# A nanobody against a DUF4286 family protein

The nanobody covers a patch of helices and adjoining loops on its target, a DUF4286 family protein from a Chloroflexota bacterium. This surface mixes proline and aromatic rings with polar and charged side chains.

Target sequence: MADYILLIQMDIPTELENDFNRLYESEHIPNLLQVDGVHSCTRYRLESSSDDGMARYAAIYEVDAPGIHQTDKWQRQADIECDWMTKIRPNTYNRTFTSFRKI

Starting nanobody: EVQLVESGGGLVQAGGSLGLSCSASGLDLRISSTGWYRQAPGKQREFVARIFTVGITLYADTVKGRFTISRDNAKNTVYLQMNSLKPEDTAVYYCSSENGSDPDYWGQGTLVTVSS

Predicted starting complex, target first:
């Protein structure tokens, strides 16, 4: 049972948006779902915010621990050589990582 | 071990120009995007410019048309050419390289002072 969410937000240049969305779904999420304690990921595009600096994309992972993205297993899965890793990840910016505990 | 070193800061009169450099070791800037940020005393760090791996560039509205970011792959160095400088551009300028993992790499900063 997942007691936390991990909210990951980021931006990408408009020119790369189609590939970003496609490869996030086809490569990045499947790789991270292999990590023990990562149960699901749902992605969202920013609709509105009171913060002008808010990133346009969010991924919400349901996870067992607040620091799961800092574990060796997560890092190995995130670093798997694929089109996401080589073509997209280096061009992401305005990235934030936020954990929330279920109450 | 990754190191980013900024250089080129100094004192310049308003309307003048200054070029900054960000040299990297332990990291290949051809496959990482690199950005410039700045922080004036008592203010939050703000985005200035970024060059992406495919050569796309992005600028803050406050510097468009005055600043130009570029990359020299042979020297593993990113540059920020700053023209038509204003006193409002006074800040410590930092380079940052995005490696896709948390945290990003940051340099120590170089001070730019624009006198009126």
């Amino acid at each position: 049972m997942a007691d936390y969410i991990l909210l990951i937000q980021m931006d990408i240049p408009t020119e790369l948006e189609n590939d970003f969305n496609r490869l996030y779904e086809s490569e990045h999420i499947p790789n991270l779902l292999q990590v023990d304690g990562v149960h699901s990921c749902t992605r969202y595009r920013l609709e509105s915010s009171s913060d002008d600096g808010m990133a346009r994309y969010a991924a919400i992972y349901e996870v067992d621990a607040p620091g799961i993205h800092q574990t060796d297993k997560w890092q190995r899965q995130a670093d798997i050589e694929c089109d996401w890793m080589t073509k997209i990840r280096p061009n992401t910016y305005n990235r934030t990582f936020t954990s929330f505990r279920k109450i | 071990e990754v190191q980013l070193v900024e250089s080129g800061g100094g004192l310049v009169q308003a309307g003048g120009s200054l070029g900054l450099s960000c040299s990297a070791s332990g990291l290949d800037l051809r496959i990482s995007s690199t950005g410039w940020y700045r922080q004036a005393p008592g203010k939050q760090r703000e985005f200035v410019a970024r060059i992406f791996t495919v050569g796309i560039t992005l600028y803050a509205d406050t510097v468009k048309g005055r600043f130009t970011i570029s990359r020299d792959n042979a020297k593993n160095t990113v540059y920020l050419q700053m023209n038509s400088l204003k006193p409002e551009d006074t800040a410590v300028y930092y380079c940052s390289s995005e490696n896709g993992s948390d945290p990003d790499y940051w340099g120590q900063g170089t001070l730019v002072t624009v006198s009126s």

All structures and binding outcomes here are computed, and none comes from an experiment. Residues are numbered sequentially along each chain, not by an antibody scheme.

At the outset, the binder's CDR1 meets target Pro90, its CDR2 lies across target Pro13, Glu15, Asn91 and Tyr93, and its CDR3 forms salt bridges to target Arg95. Each mutant is made from the current lead, initially this starting design, and compared with it.

## CDR1, CDR2 and the surface around target Pro90

I56N is predicted to bind far worse. Binder Ile56 rests against target Pro13 and Glu15, whereas the asparagine mutant cannot be placed reliably. A proline ring and the carbon stem of a glutamate probably suit a nonpolar neighbour better than an amide.

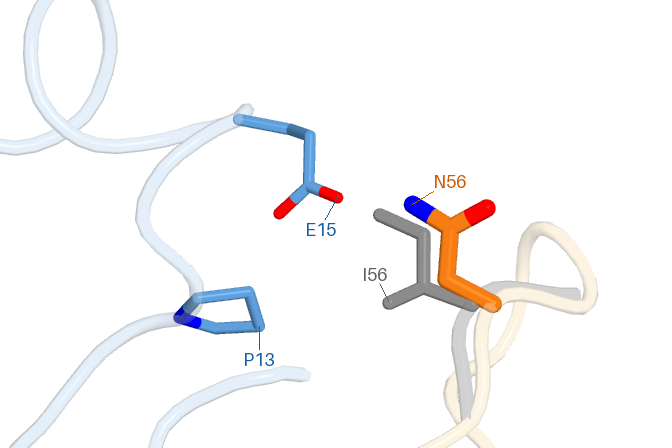
I56N beside target Pro13 and Glu15, with the mutant laid onto the earlier pose; in close-ups the old side chain is gray, the new one orange and target residues blue. The close-ups each come from a single predicted structure, whose polar contacts are dashed; some don't hold up in repeat predictions, and the text doesn't count them.

For S33Y/N99Q, the predicted effect is strongly negative. Binder Ser33 hydrogen-bonds to the backbone of target Pro90, while binder Asn99 only grazes target Arg89 and Arg95. No dependable pose emerges. Tyrosine may be too large for such a close approach, though the two mutations cannot be separated.

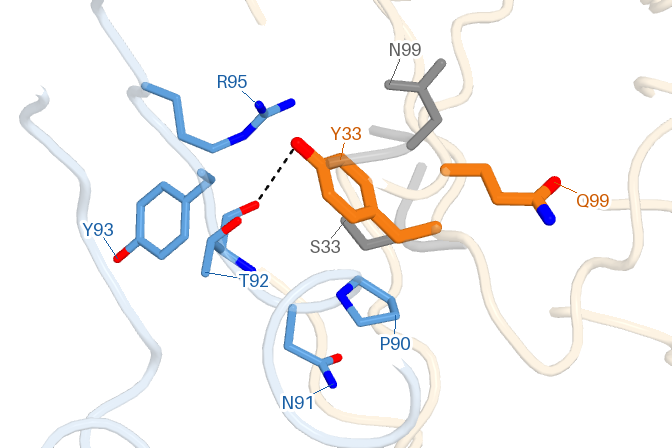
S33Y/N99Q with target Pro90, Asn91, Tyr93 and Arg95.

T53N is predicted to impair binding severely. Binder Thr53 in CDR2 fits against target Asn91 and hydrogen-bonds to it through both backbone and side chain. Asparagine leaves the docking uncertain, which suggests that polarity is insufficient without the right shape.

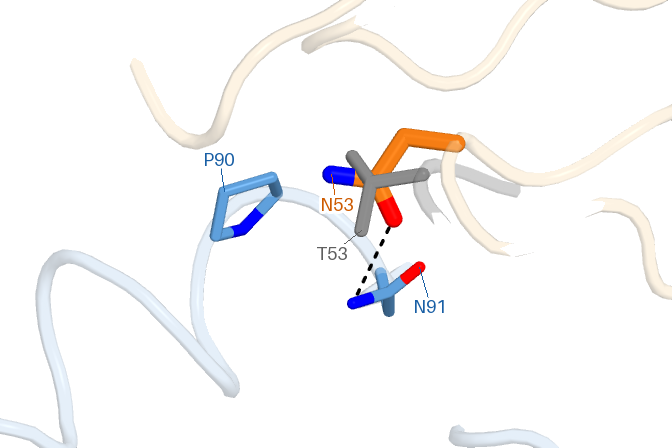
T53N with target Pro90 and Asn91.

## CDR3 and target Arg89 and Arg95

The mutant S33T/G100R/D104R is predicted to bind much worse, and its pose is unresolved. It alters the binder serine at target Pro90, removes Asp104's salt bridge to target Arg95, and replaces a glycine that skims target Arg89 and Arg95. Repulsion between arginines is plausible, but the blame could be shared.

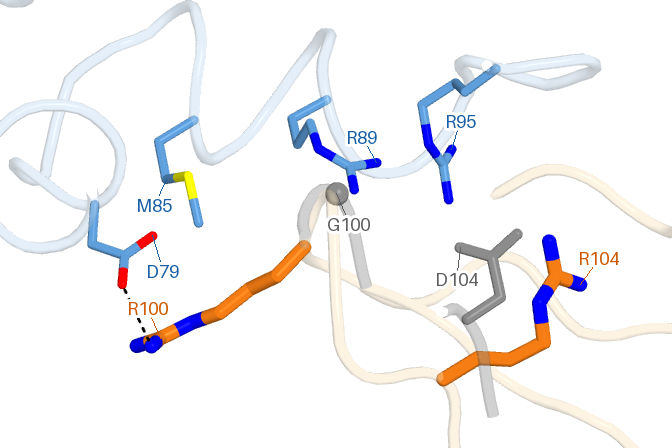
G100R/D104R with target Asp79, Met85, Arg89 and Arg95.

D102G leaves predicted binding about the same. Binder Asp102 has no lasting contact, and glycine merely brushes target Arg95 and Phe97, so little is lost or gained.

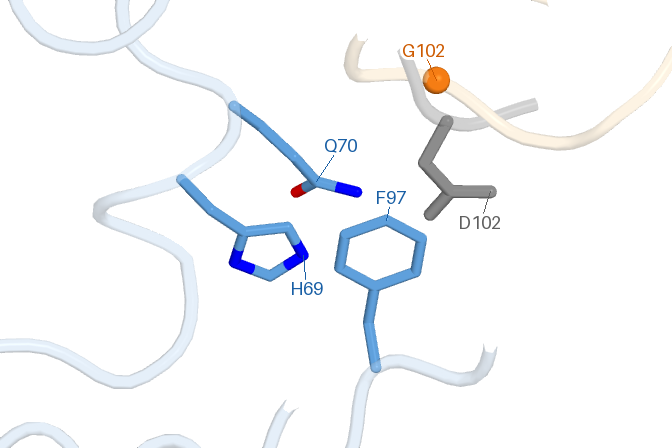
D102G with target His69, Gln70 and Phe97.

With E98L, the predicted effect is essentially neutral. Binder residue 98 trades its salt bridge to target Arg95 for packing against that arginine and Pro90. Elsewhere, binder Ser101 gains a hydrogen bond to target Arg89, and Thr53 loses its packing against target Asn91. Nonpolar contact can apparently stand in for the charge pair.

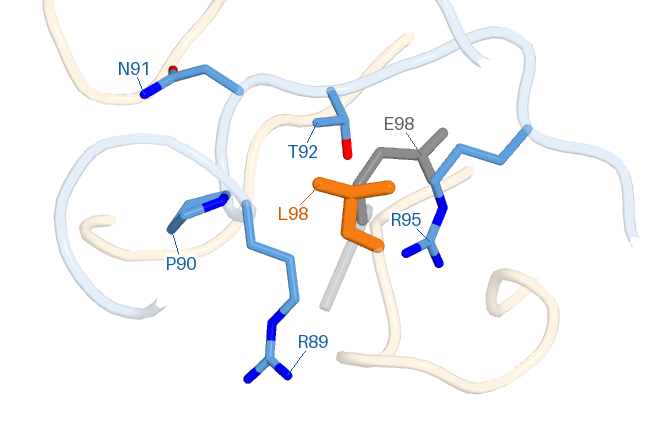
E98L with target Arg89, Pro90 and Arg95.

G100E is predicted to impair binding. Binder Gly100 lies lightly against target Arg89 and Arg95, so an acid might seem attractive, yet the mutant has no trustworthy pose. Local space or loop shape may matter more here than complementary charge.

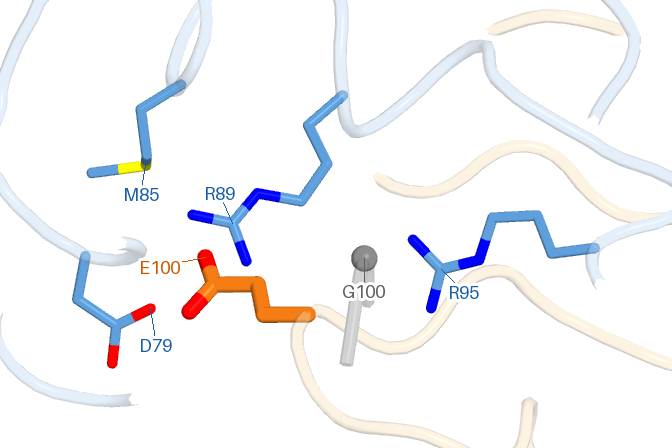
G100E with target Asp79, Met85, Arg89 and Arg95.

## CDR2 and its neighbours along target Asn91 and Tyr93

The predicted effect of T53S/D102Q is negative. Serine keeps the hydrogen bonds to target Asn91 but loses threonine's packing, and binder residue 102 still makes no persistent contact. Binder Val54 now engages Asn91, while the Ser33 side chain loses its bond to target Pro90. The missing methyl group is a likely cause, although it is not tested alone.

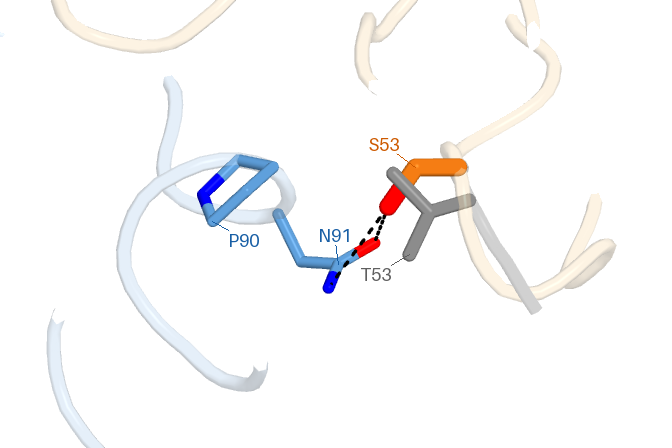
T53S with target Pro90 and Asn91.

R50A makes no appreciable difference to predicted binding. Binder Arg50 leans on target Tyr93, which alanine does not reach. Other binder residues seem to compensate: Phe47 settles against that tyrosine, Tyr37 hydrogen-bonds to the backbone of target Asn94, and Glu98 pairs with target Arg89.

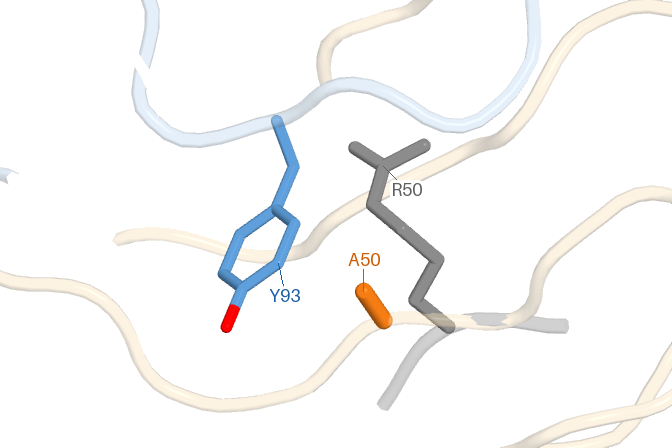
R50A with target Tyr93.

T53L is predicted to bind worse, with no well-defined pose. Leucine is bulkier than binder Thr53 and lacks its hydroxyl for bonding to target Asn91. Taken with asparagine and serine, this suggests that the site prefers threonine's compact pairing of hydroxyl and methyl.

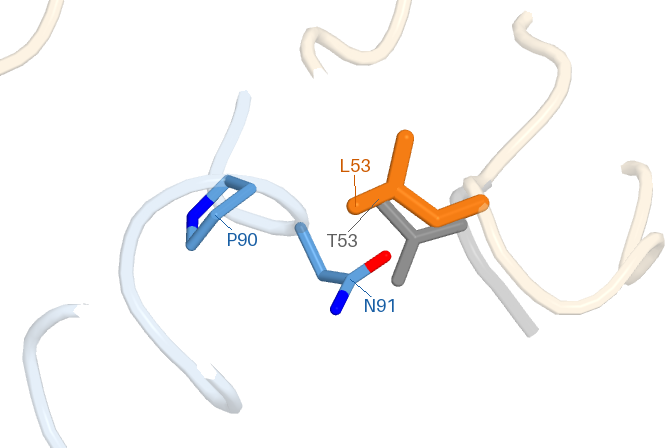
T53L with target Pro90 and Asn91.

R50F/G100D/D102T is predicted to impair binding greatly. It replaces the binder arginine on target Tyr93, puts an acid near the target's arginines, and changes the uninvolved Asp102. The result echoes G100E, but without a credible pose the contacts cannot explain it.

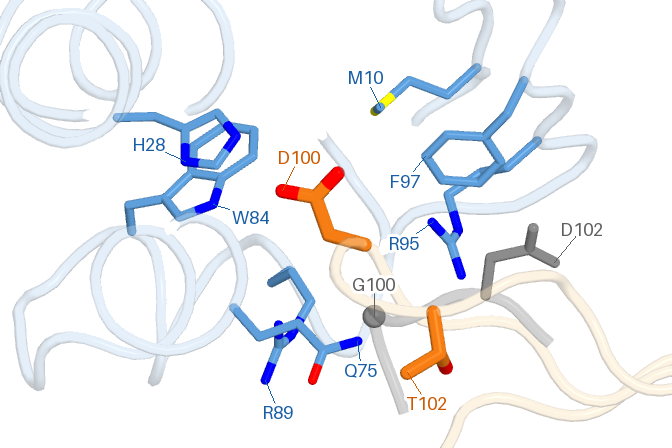
G100D/D102T with target residues including Trp84, Arg89, Arg95 and Phe97.

For R50L/V54H/E98I, the predicted effect is heavily negative, and the docking is again unsettled. Beforehand, binder Arg50 contacts target Tyr93, Val54 just reaches target Asn91, and Glu98 pairs with target Arg95. Positions 50 and 98 each tolerate another substitution, so the cause may be these particular side chains, the histidine or their combination.

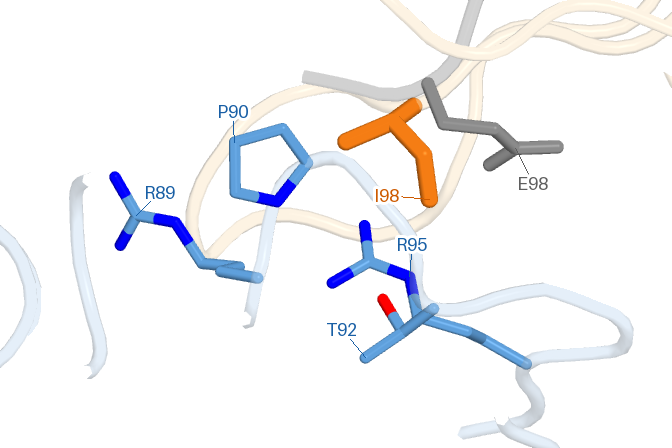
E98I with target Arg89, Pro90, Thr92 and Arg95.

S32V/L58W is predicted to bind worse. Binder Ser32 sits at the fringe of target Pro90, and Leu58 lies against target Tyr93. The mutant cannot be positioned with confidence. Tryptophan could crowd the tyrosine, or valine could disturb CDR1. The starting design remains the current lead.

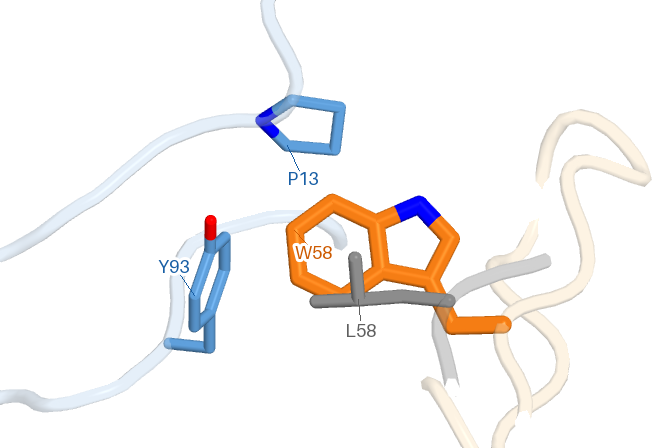
L58W with target Pro13 and Tyr93.

## The CDR3 loop and the helical face

E98F/D102G is predicted to improve binding and becomes the current lead. In place of the salt bridge to target Arg95, binder Phe98 spreads across target Arg89, Pro90 and Arg95. An aromatic ring suits proline and the long, flat-tipped arginine side chains. The previously unengaged binder residue 102 now makes a backbone hydrogen bond to Arg95, and binder Phe47 meets target Tyr93. Since D102G alone is neutral, phenylalanine probably drives the gain, though it may need the glycine.

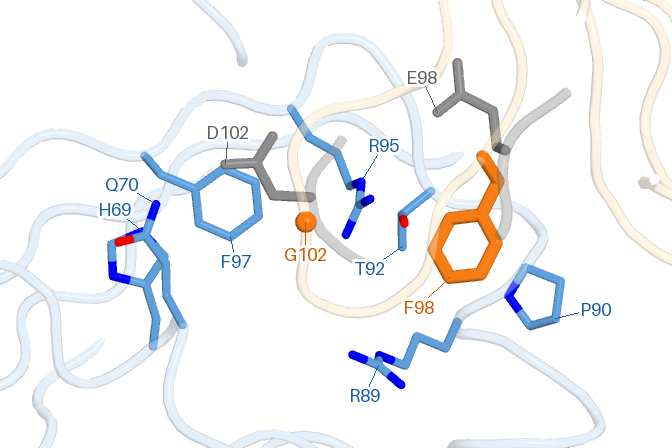
E98F/D102G with target residues including Arg89, Pro90, Arg95 and Phe97.

Adding G100P has a positive predicted effect, and this mutant takes over as the current lead. Binder Gly100 has by now acquired a backbone hydrogen bond to target Arg95. Proline gives it up and only lightly touches target Asp79 and Arg89, so the contacts do not explain the gain. Proline may hold the loop in a useful shape, which the charged replacements tried in the earlier background might not do.

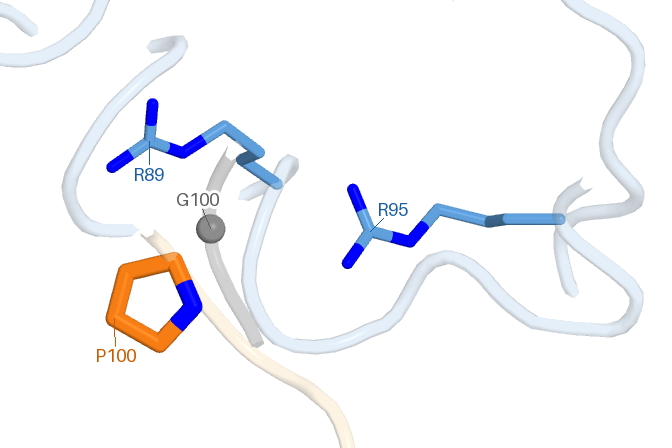
G100P with target Arg89 and Arg95.

I56V/P103I/D104E is predicted to bind better and is carried forward as the current lead. Valine preserves the nonpolar contact with target Glu15, and glutamate keeps the salt bridge to target Arg95. Isoleucine gives up binder Pro103's contact with target Phe97.

The pose also shifts. Binder Thr53 now presses against target Pro90, while Pro100 meets target Met85 and makes a backbone hydrogen bond to target Arg89. The binder loses Ser33's backbone-to-backbone bond with target Pro90, Tyr37's bond to target Asn94, and Phe47's contact with target Tyr93. The new seating may underlie the gain, but no single mutation can be credited.

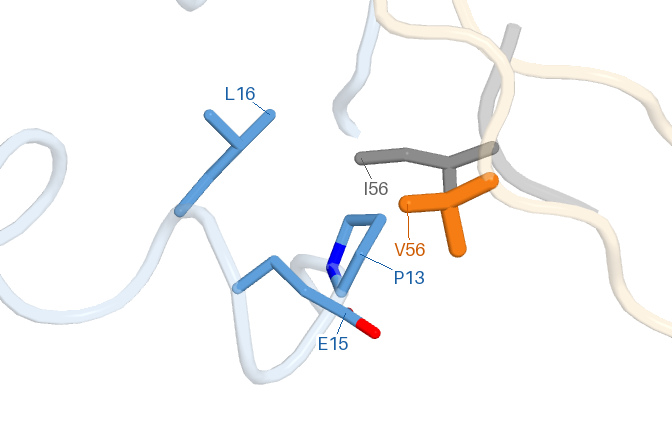
I56V with target Pro13, Glu15 and Leu16.

S101Y is predicted to improve binding and joins the current lead. Binder residue 101 keeps its backbone hydrogen bond to target Arg89, and the new ring lies against target Asp79 and Met85. Methionine is a good partner for an aromatic side chain, so the gain probably comes from covering surface beyond serine's reach.

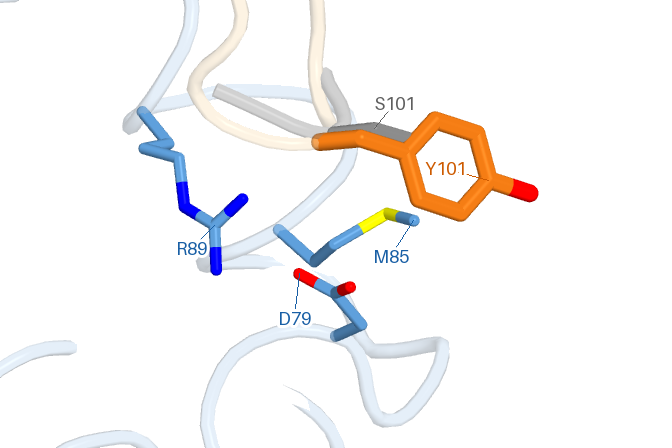
S101Y with target Asp79, Met85 and Arg89.

## The whole interface

The best design overall carries I56V/E98F/G100P/S101Y/D102G/P103I/D104E. It has a confidently modelled interface and is predicted to bind far better than the starting nanobody.

Final nanobody: EVQLVESGGGLVQAGGSLGLSCSASGLDLRISSTGWYRQAPGKQREFVARIFTVGVTLYADTVKGRFTISRDNAKNTVYLQMNSLKPEDTAVYYCSSFNPYGIEYWGQGTLVTVSS

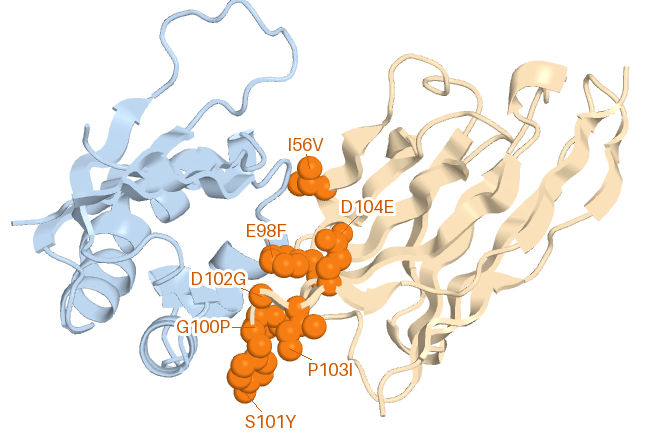
The final complex, with the target pale blue, the binder pale orange and side chains that differ from the start shown as orange spheres.

The predictions favor small hydroxyl-bearing side chains at the centre: binder Ser33 bonding to the backbone of target Pro90, and especially Thr53 fitting target Asn91. Around them, the models retain nonpolar binder residues, with Val56 on target Glu15, Leu58 on target Tyr93, and Phe52 across target Pro13, Asn91 and Tyr93. Phe52 is never mutated, so its importance is inferred from contacts alone.

In CDR3, the predictions favor rings and an acid. Binder Phe98 covers target Arg89, Pro90 and Arg95, while Pro100 and Tyr101 cover target Met85 and bond through their backbones to Arg89. Binder Glu104 maintains the salt bridge to Arg95, and Gly102 accompanies these residues without a clear benefit of its own.

They argue against replacing binder Thr53, putting asparagine at 56, or placing an acid at 100 simply because target arginines are near. Larger side chains at binder positions 33 and 58 and a positive charge at 104 also look unfavorable, although that evidence comes only from combined mutations.